# Editing a nanobody against protein phosphatase 4 regulatory subunit 3

A tryptophan on a beta strand marked this site on serine/threonine-protein phosphatase 4 regulatory subunit 3. Around it lay a tyrosine, a glutamine and several charged side chains.

Target sequence: MSDTRRRVKVYTLNEDRQWDDRGTGHVSSTFVERLKGISLLVRAESDGSLLLESKISPNTAYQKQQDTLIVWSEADNYDLALSFQEKAGCDEIWEKICQVNWSRVGIFCFCCFVSLCWSTGLSPLRI

Starting nanobody sequence: DVQLQASGGGSVQAGGSLRLSCVASQNISSFNSLGWYRQVPGSQRERVALIQFGSITYAGSVEGRFTISRDNAKNSIYLQMNNLKPEDSAVYYCRAEDFDSYWGQGTQVTVSS

A model of the two together, with the target as the first chain:
Amino acid sequence: MSDTRRRVKVYTLNEDRQWDDRGTGHVSSTFVERLKGISLLVRAESDGSLLLESKISPNTAYQKQQDTLIVWSEADNYDLALSFQEKAGCDEIWEKICQVNWSRVGIFCFCCFVSLCWSTGLSPLRI
Amino acid sequence: DVQLQASGGGSVQAGGSLRLSCVASQNISSFNSLGWYRQVPGSQRERVALIQFGSITYAGSVEGRFTISRDNAKNSIYLQMNNLKPEDSAVYYCRAEDFDSYWGQGTQVTVSS
Repeated sequence: MSDTRRRVKVYTLNEDRQWDDRGTGHVSSTFVERLKGISLLVRAESDGSLLLESKISPNTAYQKQQDTLIVWSEADNYDLALSFQEKAGCDEIWEKICQVNWSRVGIFCFCCFVSLCWSTGLSPLRI
Repeated sequence: DVQLQASGGGSVQAGGSLRLSCVASQNISSFNSLGWYRQVPGSQRERVALIQFGSITYAGSVEGRFTISRDNAKNSIYLQMNNLKPEDSAVYYCRAEDFDSYWGQGTQVTVSS
């Protein structure tokens, strides 16, 4: 009936360091041929338009915060957040991100990033 | 669904202070974004002060003069406005947002020279 587990709101961080609401939709992960990788897609529930198409990259520092938020940077000054309606949905997408990135760090991805994000708010760490 | 009731507006001379209040009909701790916007007739609403995921931001024109705060026990958010200027005159709207957006009815602030 309801697909609330995949329901997310997409945010982008603007130049004033405020999160812009880009819309509400449903997140999925699938292989995208053009991107040559497993990618996160969000389809707007209002009109079915694509709010997000983002390849899961092993060079991206994804952060899970507050049980329901996944934050990362696509490029310099392009920070993104997915806010999940349900913790279970956030956990499912987080697990997929970690599975795609497994070969780089193994279990390291789960342990180290959780503790580093609590004090800095929503922006991912930049190296 | 969620009702927001804004109050505290009024008329004040430049340099004066006002405190706006916004009371929600339900618990505000679950919202992704809480804040204050303002609108001058003929213009779009502009962001004034936001609390998003626990972080506070201000429009540059009000930074240092305005302070947003919240009281979860009273389901309320506040805007303390100090050193008011004529260009701060507007209708001020509170907003709460999770997967839907909810707006207060607005409260008029008028700052005279």

Every structure and binding change described here was computed rather than measured. Residues are numbered sequentially along each chain, not by an antibody scheme.

Initially, the nanobody's three binding loops, CDR1 to CDR3, all met the target, as did its framework residue Arg47. Each variant was built from and compared with the parent sequence, meaning the best design up to that point.

## Phe99Tyr

Phe99Tyr weakened predicted binding relative to the parent sequence. In CDR3, Phe99 lay against target Arg7, Val8, Lys9, Thr24 and Ser83 through Gln85. Tyrosine added hydrogen bonds to the target backbone at Phe84 and Gln85 but lost the Arg7 contact. The new bonds may not have repaid the cost of stripping water from a hydroxyl.

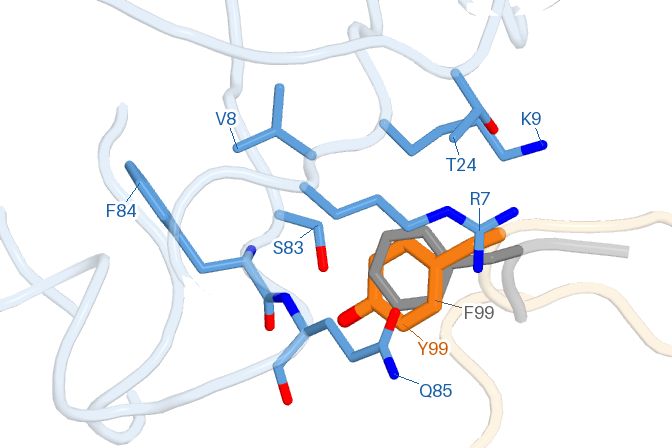
Phe99Tyr beside target Arg7, Phe84 and Gln85, with the old side chain gray, the new one orange and target residues blue. These views use one predicted model apiece and draw its polar contacts as dashes; some don't hold up in repeat predictions, and the text doesn't count them.

## Thr57Asp

As I read the prediction, Thr57Asp was a large loss for binding. This CDR2 threonine had touched and hydrogen-bonded to target Gln18, whereas the variant could not be placed reliably. A negative charge may have been unwelcome near target Asp16.

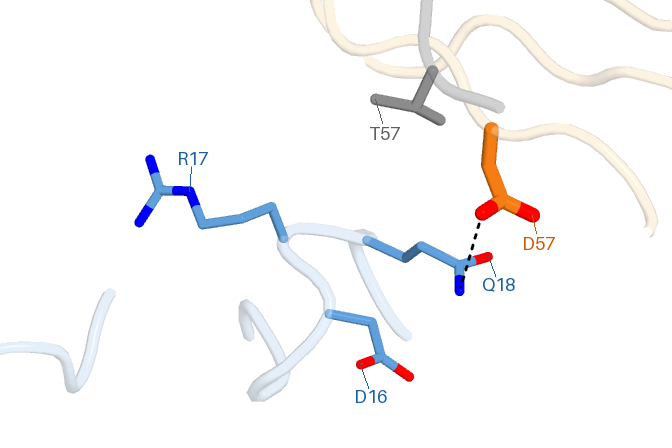
Thr57Asp with target Asp16, Arg17 and Gln18.

## Glu97Arg

For the Glu97Arg variant, computed binding strength shrank sharply. Glu97 in CDR3 had formed a salt bridge with target Lys9 and a hydrogen bond to Tyr11, despite sitting near the target's acidic Asp21. Arginine yielded no dependable complex, perhaps because repulsion from Lys9 outweighed any attraction to Asp21.

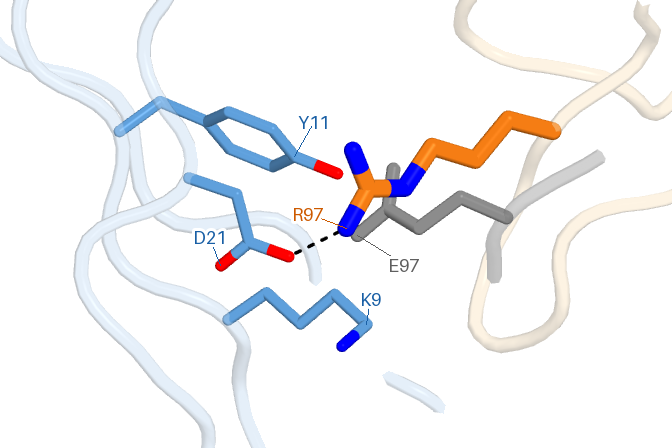
Glu97Arg with target Lys9, Tyr11 and Asp21.

## Gln52Ile

Taken on its own, Gln52Ile appeared to strongly disfavor modelled binding. Gln52 in CDR2 had rested against target Trp19 and hydrogen-bonded to its backbone. An isoleucine side chain cannot make that bond, which may be why no convincing arrangement emerged.

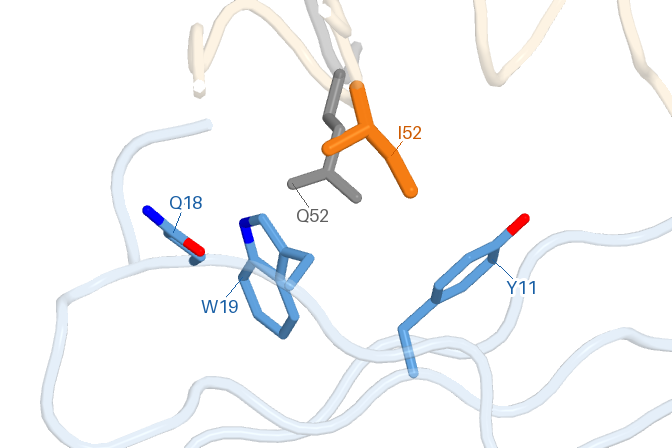
Gln52Ile with target Tyr11, Gln18 and Trp19.

## Phe53Gly

Versus the parent sequence, Phe53Gly was predicted to bind far worse. This CDR2 ring had nestled among target Tyr11, Trp19, Leu69, Ser83 and Leu122. With glycine, the nanobody's placement became uncertain, probably because a largely hydrophobic patch was left uncovered and the loop loosened.

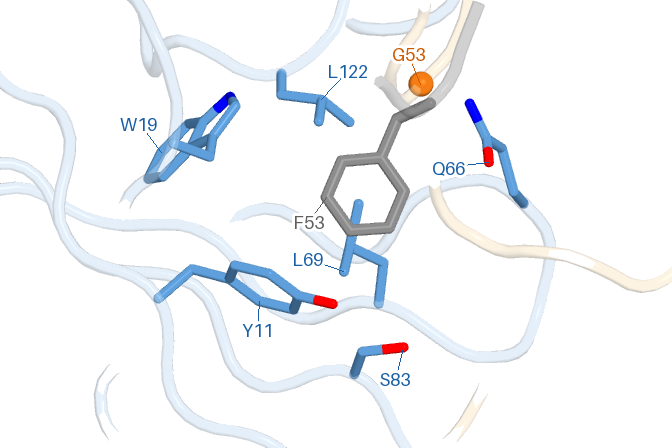
Phe53Gly laid onto the parent's pose, with target Tyr11, Trp19 and Leu69.

## Tyr58Pro

Tyr58Pro improved predicted binding relative to the parent sequence and was carried forward. Both residues at this CDR2 position only grazed target Gln18, so the contact changes lay elsewhere. Binder Arg47 gained packing against target Gln18 and a hydrogen bond to the Trp19 backbone, while binder Phe99 switched its backbone hydrogen bond from target Thr24 to Lys9.

The binder also lost the Thr57 hydrogen bond to target Gln18 and the Glu97 salt bridge to target Lys9. Proline may have restrained the loop in a useful shape, but these mixed changes did not establish the cause.

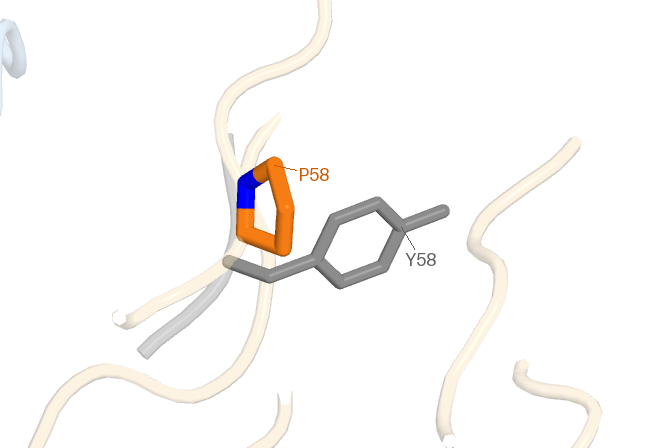
Tyr58Pro, with no target residue close enough to be drawn.

## Asp98Glu and Phe99Trp

To my eye, Asp98Glu with Phe99Trp was a loss for predicted binding. In CDR3, Asp98 had brushed target Lys9 and Tyr11; glutamate made no lasting contact, while tryptophan kept the partners of Phe99. Binder Glu97 regained its salt bridge, but binder Phe53 lost a backbone hydrogen bond to target Gln66. The contacts offered no clear explanation, and neither edit could be singled out.

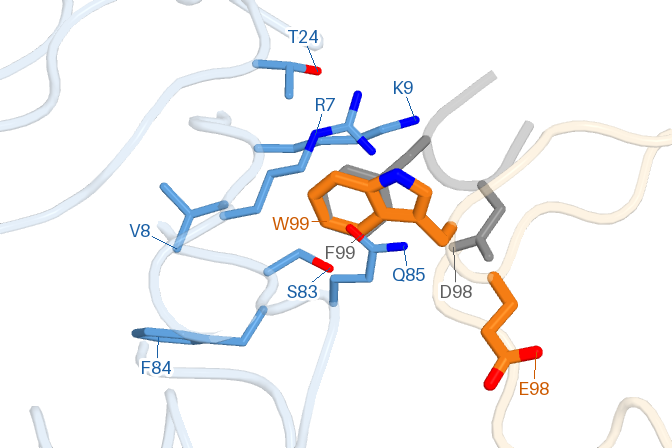
Asp98Glu and Phe99Trp with target Arg7, Lys9, Thr24 and Phe84.

## Gln52Leu

With Gln52Leu, the expected strength of binding fell steeply. Like isoleucine, leucine lacked the amide that had bonded to the backbone of target Trp19, and no trustworthy pose was found. Hydrophobic bulk apparently could not replace that bond in this parent.

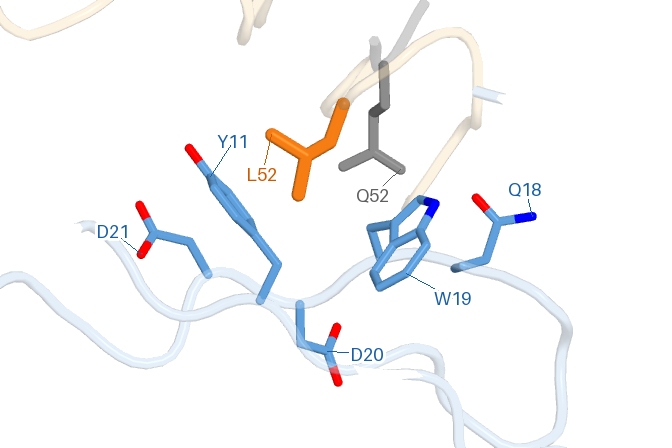
Gln52Leu with target Tyr11, Trp19 and Asp20.

## Asn32Asp

By itself, Asn32Asp appeared to favor computed binding, and it joined Tyr58Pro in the parent sequence. The CDR1 aspartate kept asparagine's hydrogen bonds to target Tyr11 and Ser83 and still leaned on Tyr11. Target Lys9 regained its salt bridge with binder Glu97 and bonded to the backbone of binder Asp98 instead of Phe99, while Glu97 lost its bond to target Tyr11. A carboxylate may have accepted hydrogen bonds more strongly and suited the positive charge of nearby Lys9.

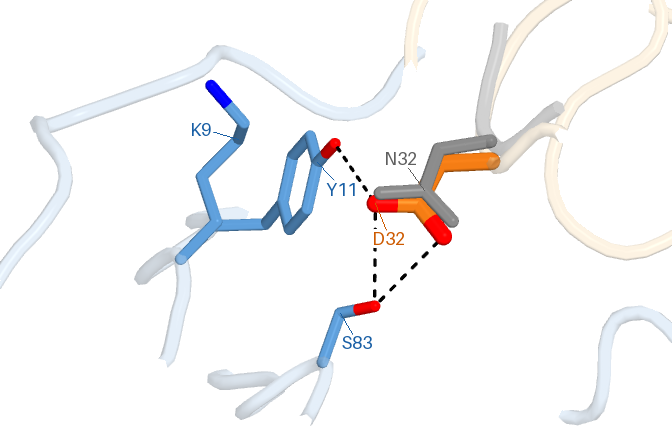
Asn32Asp with target Lys9, Tyr11 and Ser83.

## Gln52Leu with Asp32 in place

Against the updated parent sequence, Gln52Leu was modelled to bind far worse. Leucine lay against target Tyr11 and Trp19 without glutamine's bond to the backbone. The nanobody shifted, giving its Asp32 a salt bridge to target Arg126 but costing its Arg47 the contacts with target Gln18 and the Trp19 backbone. Leaving that backbone without its partners plausibly outweighed the gains.

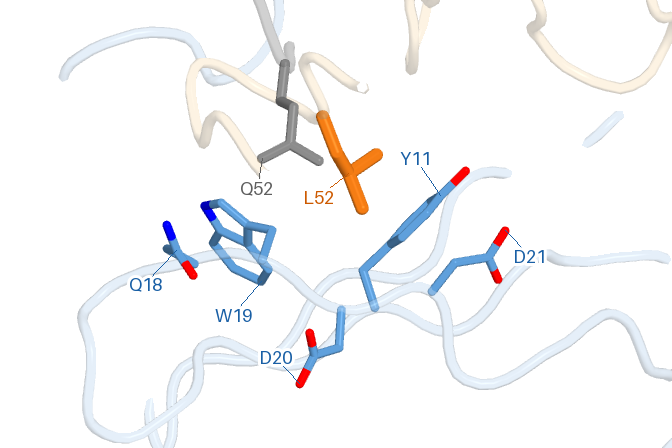
Gln52Leu with target Tyr11, Gln18 and Trp19.

## Leu50Lys and Gly54Val

Leu50Lys with Gly54Val greatly weakened predicted binding. Both CDR2 positions were peripheral: residue 50 skimmed target Gln18 before and after, while residue 54 traded a faint contact with target Ile127 for one with Gln66. Yet the pose moved, and binder Arg47 lost its packing against target Gln18, its bond to the Trp19 backbone and its salt bridge with Asp20. The harm therefore seemed indirect and could have come from either edit.

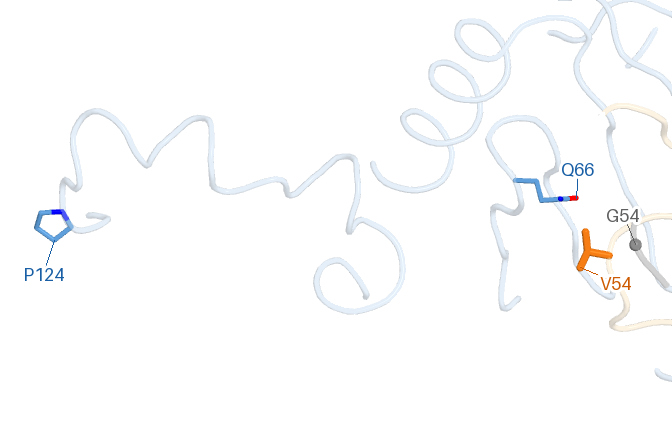
Gly54Val with target Gln66 and Pro124.

## Ser29Asn

The way I see it, Ser29Asn was a non-event for computed binding, and it was not kept. Neither side chain at this CDR1 position touched the target consistently, so a modest polar swap presumably had little to disturb.

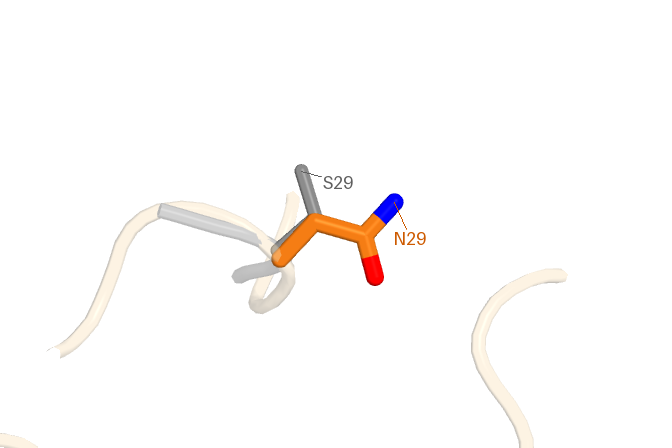
Ser29Asn, with no target residue near enough to be shown.

## Ser55Leu

For the Ser55Leu variant, predicted binding strength shrank. Ser55 in CDR2 had hardly reached target Pro124, whereas leucine settled against target Arg17. Meanwhile, binder Arg47 lost its bonds to target Trp19 and Asp20, and binder Thr57 lost its backbone hydrogen bond to target Gln18. The extra packing seemed a poor trade for those polar contacts.

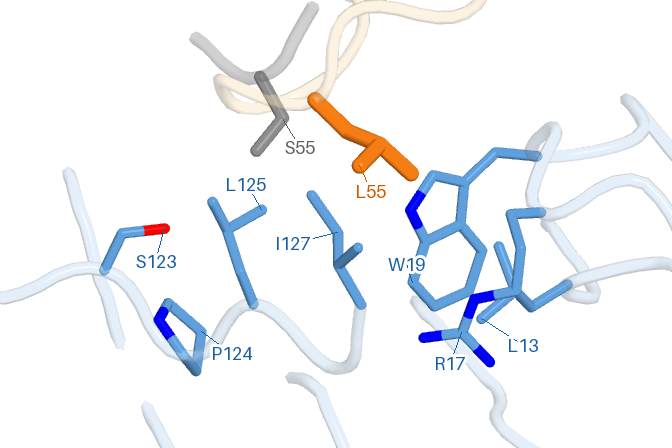
Ser55Leu with target Arg17, Trp19 and Pro124.

## Ser55Leu and Thr57His

Taken together, Ser55Leu and Thr57His appeared to heavily disfavor modelled binding. Leucine now merely brushed target Leu122. Histidine kept threonine's bond to the target Arg17 backbone and its packing against Gln18, but not the backbone hydrogen bond to Gln18. Binder Arg47 again lost its bonds to target Trp19 and Asp20, suggesting a poorer fit along that strand.

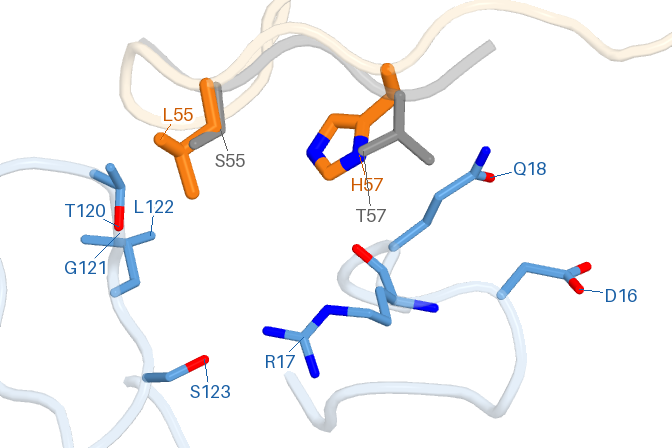
Ser55Leu and Thr57His with target Arg17, Gln18 and Leu122.

## Thr57Ser

Thr57Ser was predicted to bind about as well as the parent sequence, which stayed unchanged. Serine preserved the hydrogen bonds to target Arg17 and Gln18, along with the packing against Gln18. Threonine's extra methyl group thus seemed dispensable.

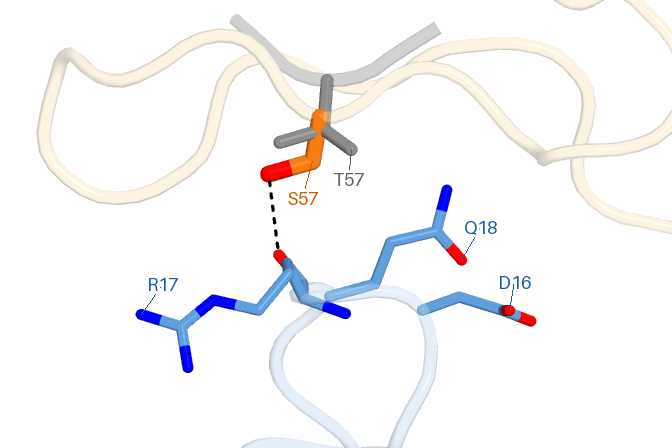
Thr57Ser with target Asp16, Arg17 and Gln18.

## Phe53Ala and Phe99Leu

Phe53Ala with Phe99Leu severely weakened computed binding. Binder Phe53 had covered target Tyr11, Trp19 and Leu69, and binder Phe99 the patch around target Val8 and Phe84. With both side chains smaller, no reliable complex emerged. Lost packing was the likely cause, though each edit's share was unknown.

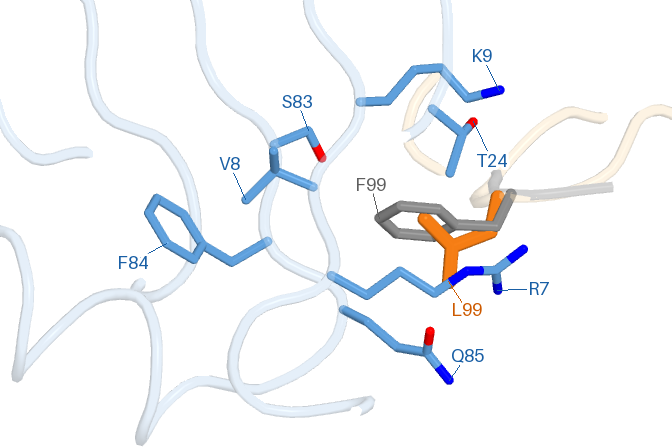
Phe99Leu laid onto the parent's pose, with target Val8, Lys9 and Phe84.

## Gln52Leu and Phe53Leu

On my reading, Gln52Leu with Phe53Leu was a gain for predicted binding, and both entered the parent sequence. Binder Leu52 gave up the bond to the target Trp19 backbone and lay against Tyr11, Trp19 and Asp20. Binder Leu53 stayed on target Tyr11 and Trp19, leaving Leu69 and Gln66 for Leu125.

The nanobody shifted. As with Gln52Leu alone, its Asp32 gained a salt bridge to target Arg126 and its Arg47 let go of target Gln18 and Trp19. This time, however, binder Ser55 met Gln18 and hydrogen-bonded to the Trp19 backbone. The smaller residue 53 may have allowed serine to take over that bond, but Phe53Leu was never tried alone, so the credit belonged to the pair.

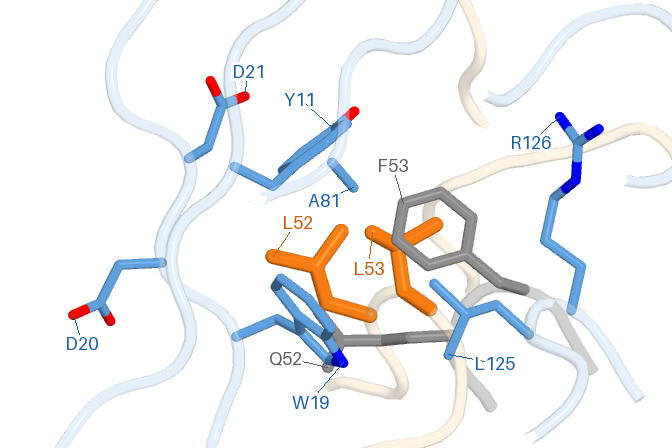
Gln52Leu and Phe53Leu with target Tyr11, Trp19, Asp20 and Leu125.

## Asp32Ala and Ser55Ile

With Asp32Ala and Ser55Ile, expected binding strength dropped sharply. Alanine forfeited the hydrogen bonds to target Tyr11 and Ser83 and the salt bridge to Arg126. Isoleucine touched target Gln18 and Trp19 but lost serine's bond to the backbone, and binder Arg70 lost its bond to the target Arg126 backbone. These polar losses probably drove the result, though the two edits could not be separated.

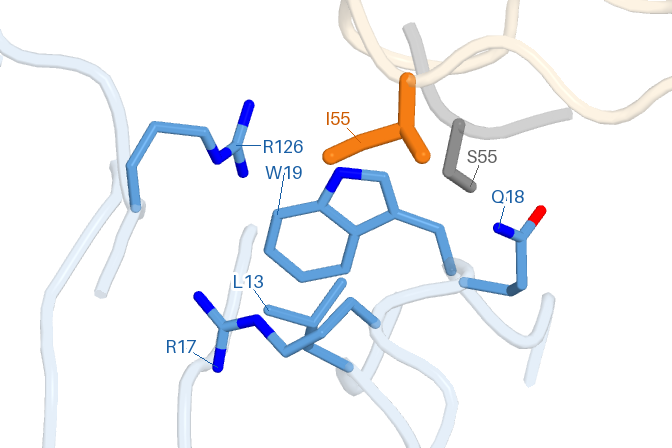
Ser55Ile with target Gln18, Trp19 and Arg126.

## Leu53Ser and Asp98Leu

As a pair, Leu53Ser and Asp98Leu appeared to strongly disfavor predicted binding, leaving no credible pose. Binder Leu53 had pressed against target Tyr11, Trp19 and Leu125, whereas binder Asp98 only skimmed target Lys9. Lost hydrophobic contact at position 53 would fit the earlier glycine result, but Asp98Leu may also have contributed.

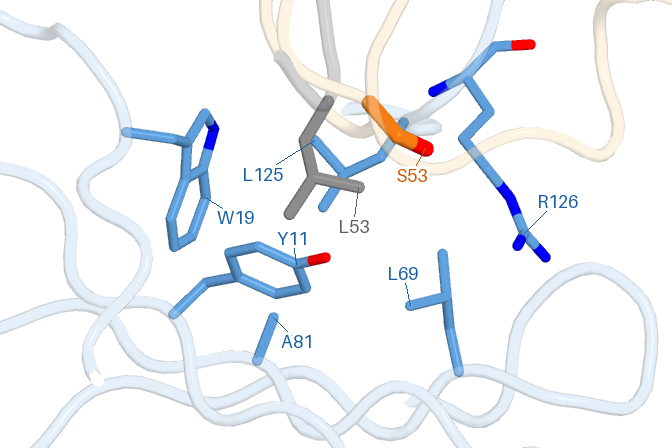
Leu53Ser laid onto the parent's pose, with target Tyr11, Trp19 and Leu125.

## The final design and what this target wants

The best design carried Asn32Asp, Gln52Leu, Phe53Leu and Tyr58Pro. It was predicted to bind far better than the starting nanobody, with a confidently modelled interface.

Final sequence: DVQLQASGGGSVQAGGSLRLSCVASQNISSFDSLGWYRQVPGSQRERVALILLGSITPAGSVEGRFTISRDNAKNSIYLQMNNLKPEDSAVYYCRAEDFDSYWGQGTQVTVSS

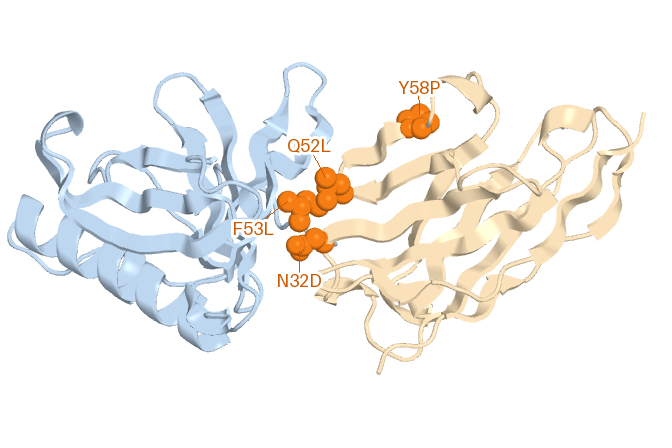
The whole final complex, with the target pale blue, the binder pale orange and side chains that differ from the start as orange spheres.

The predictions favored hydrophobic cover over target Tyr11 and Trp19, best supplied by leucines at binder positions 52 and 53 together, and phenylalanine at binder position 99 against the patch around target Val8 and Phe84. Around these they favored polar partners: binder Asp32 for target Tyr11, Ser83 and Arg126, binder Ser55 for the target Trp19 backbone, and a small hydroxyl side chain at binder position 57 beside target Gln18. Binder Ile56 added a backbone bond to Gln18, framework Arg70 met target Arg126 and Ile127, and proline was preferred at binder position 58 despite little direct contact.

The predictions disfavored very small residues at binder position 53, larger rings at 99, aspartate at 57, arginine at 97 and bulky hydrophobic residues at 55. They also disfavored making position 52 hydrophobic on its own: every favored design kept a hydrogen-bond partner for the backbone of target Trp19.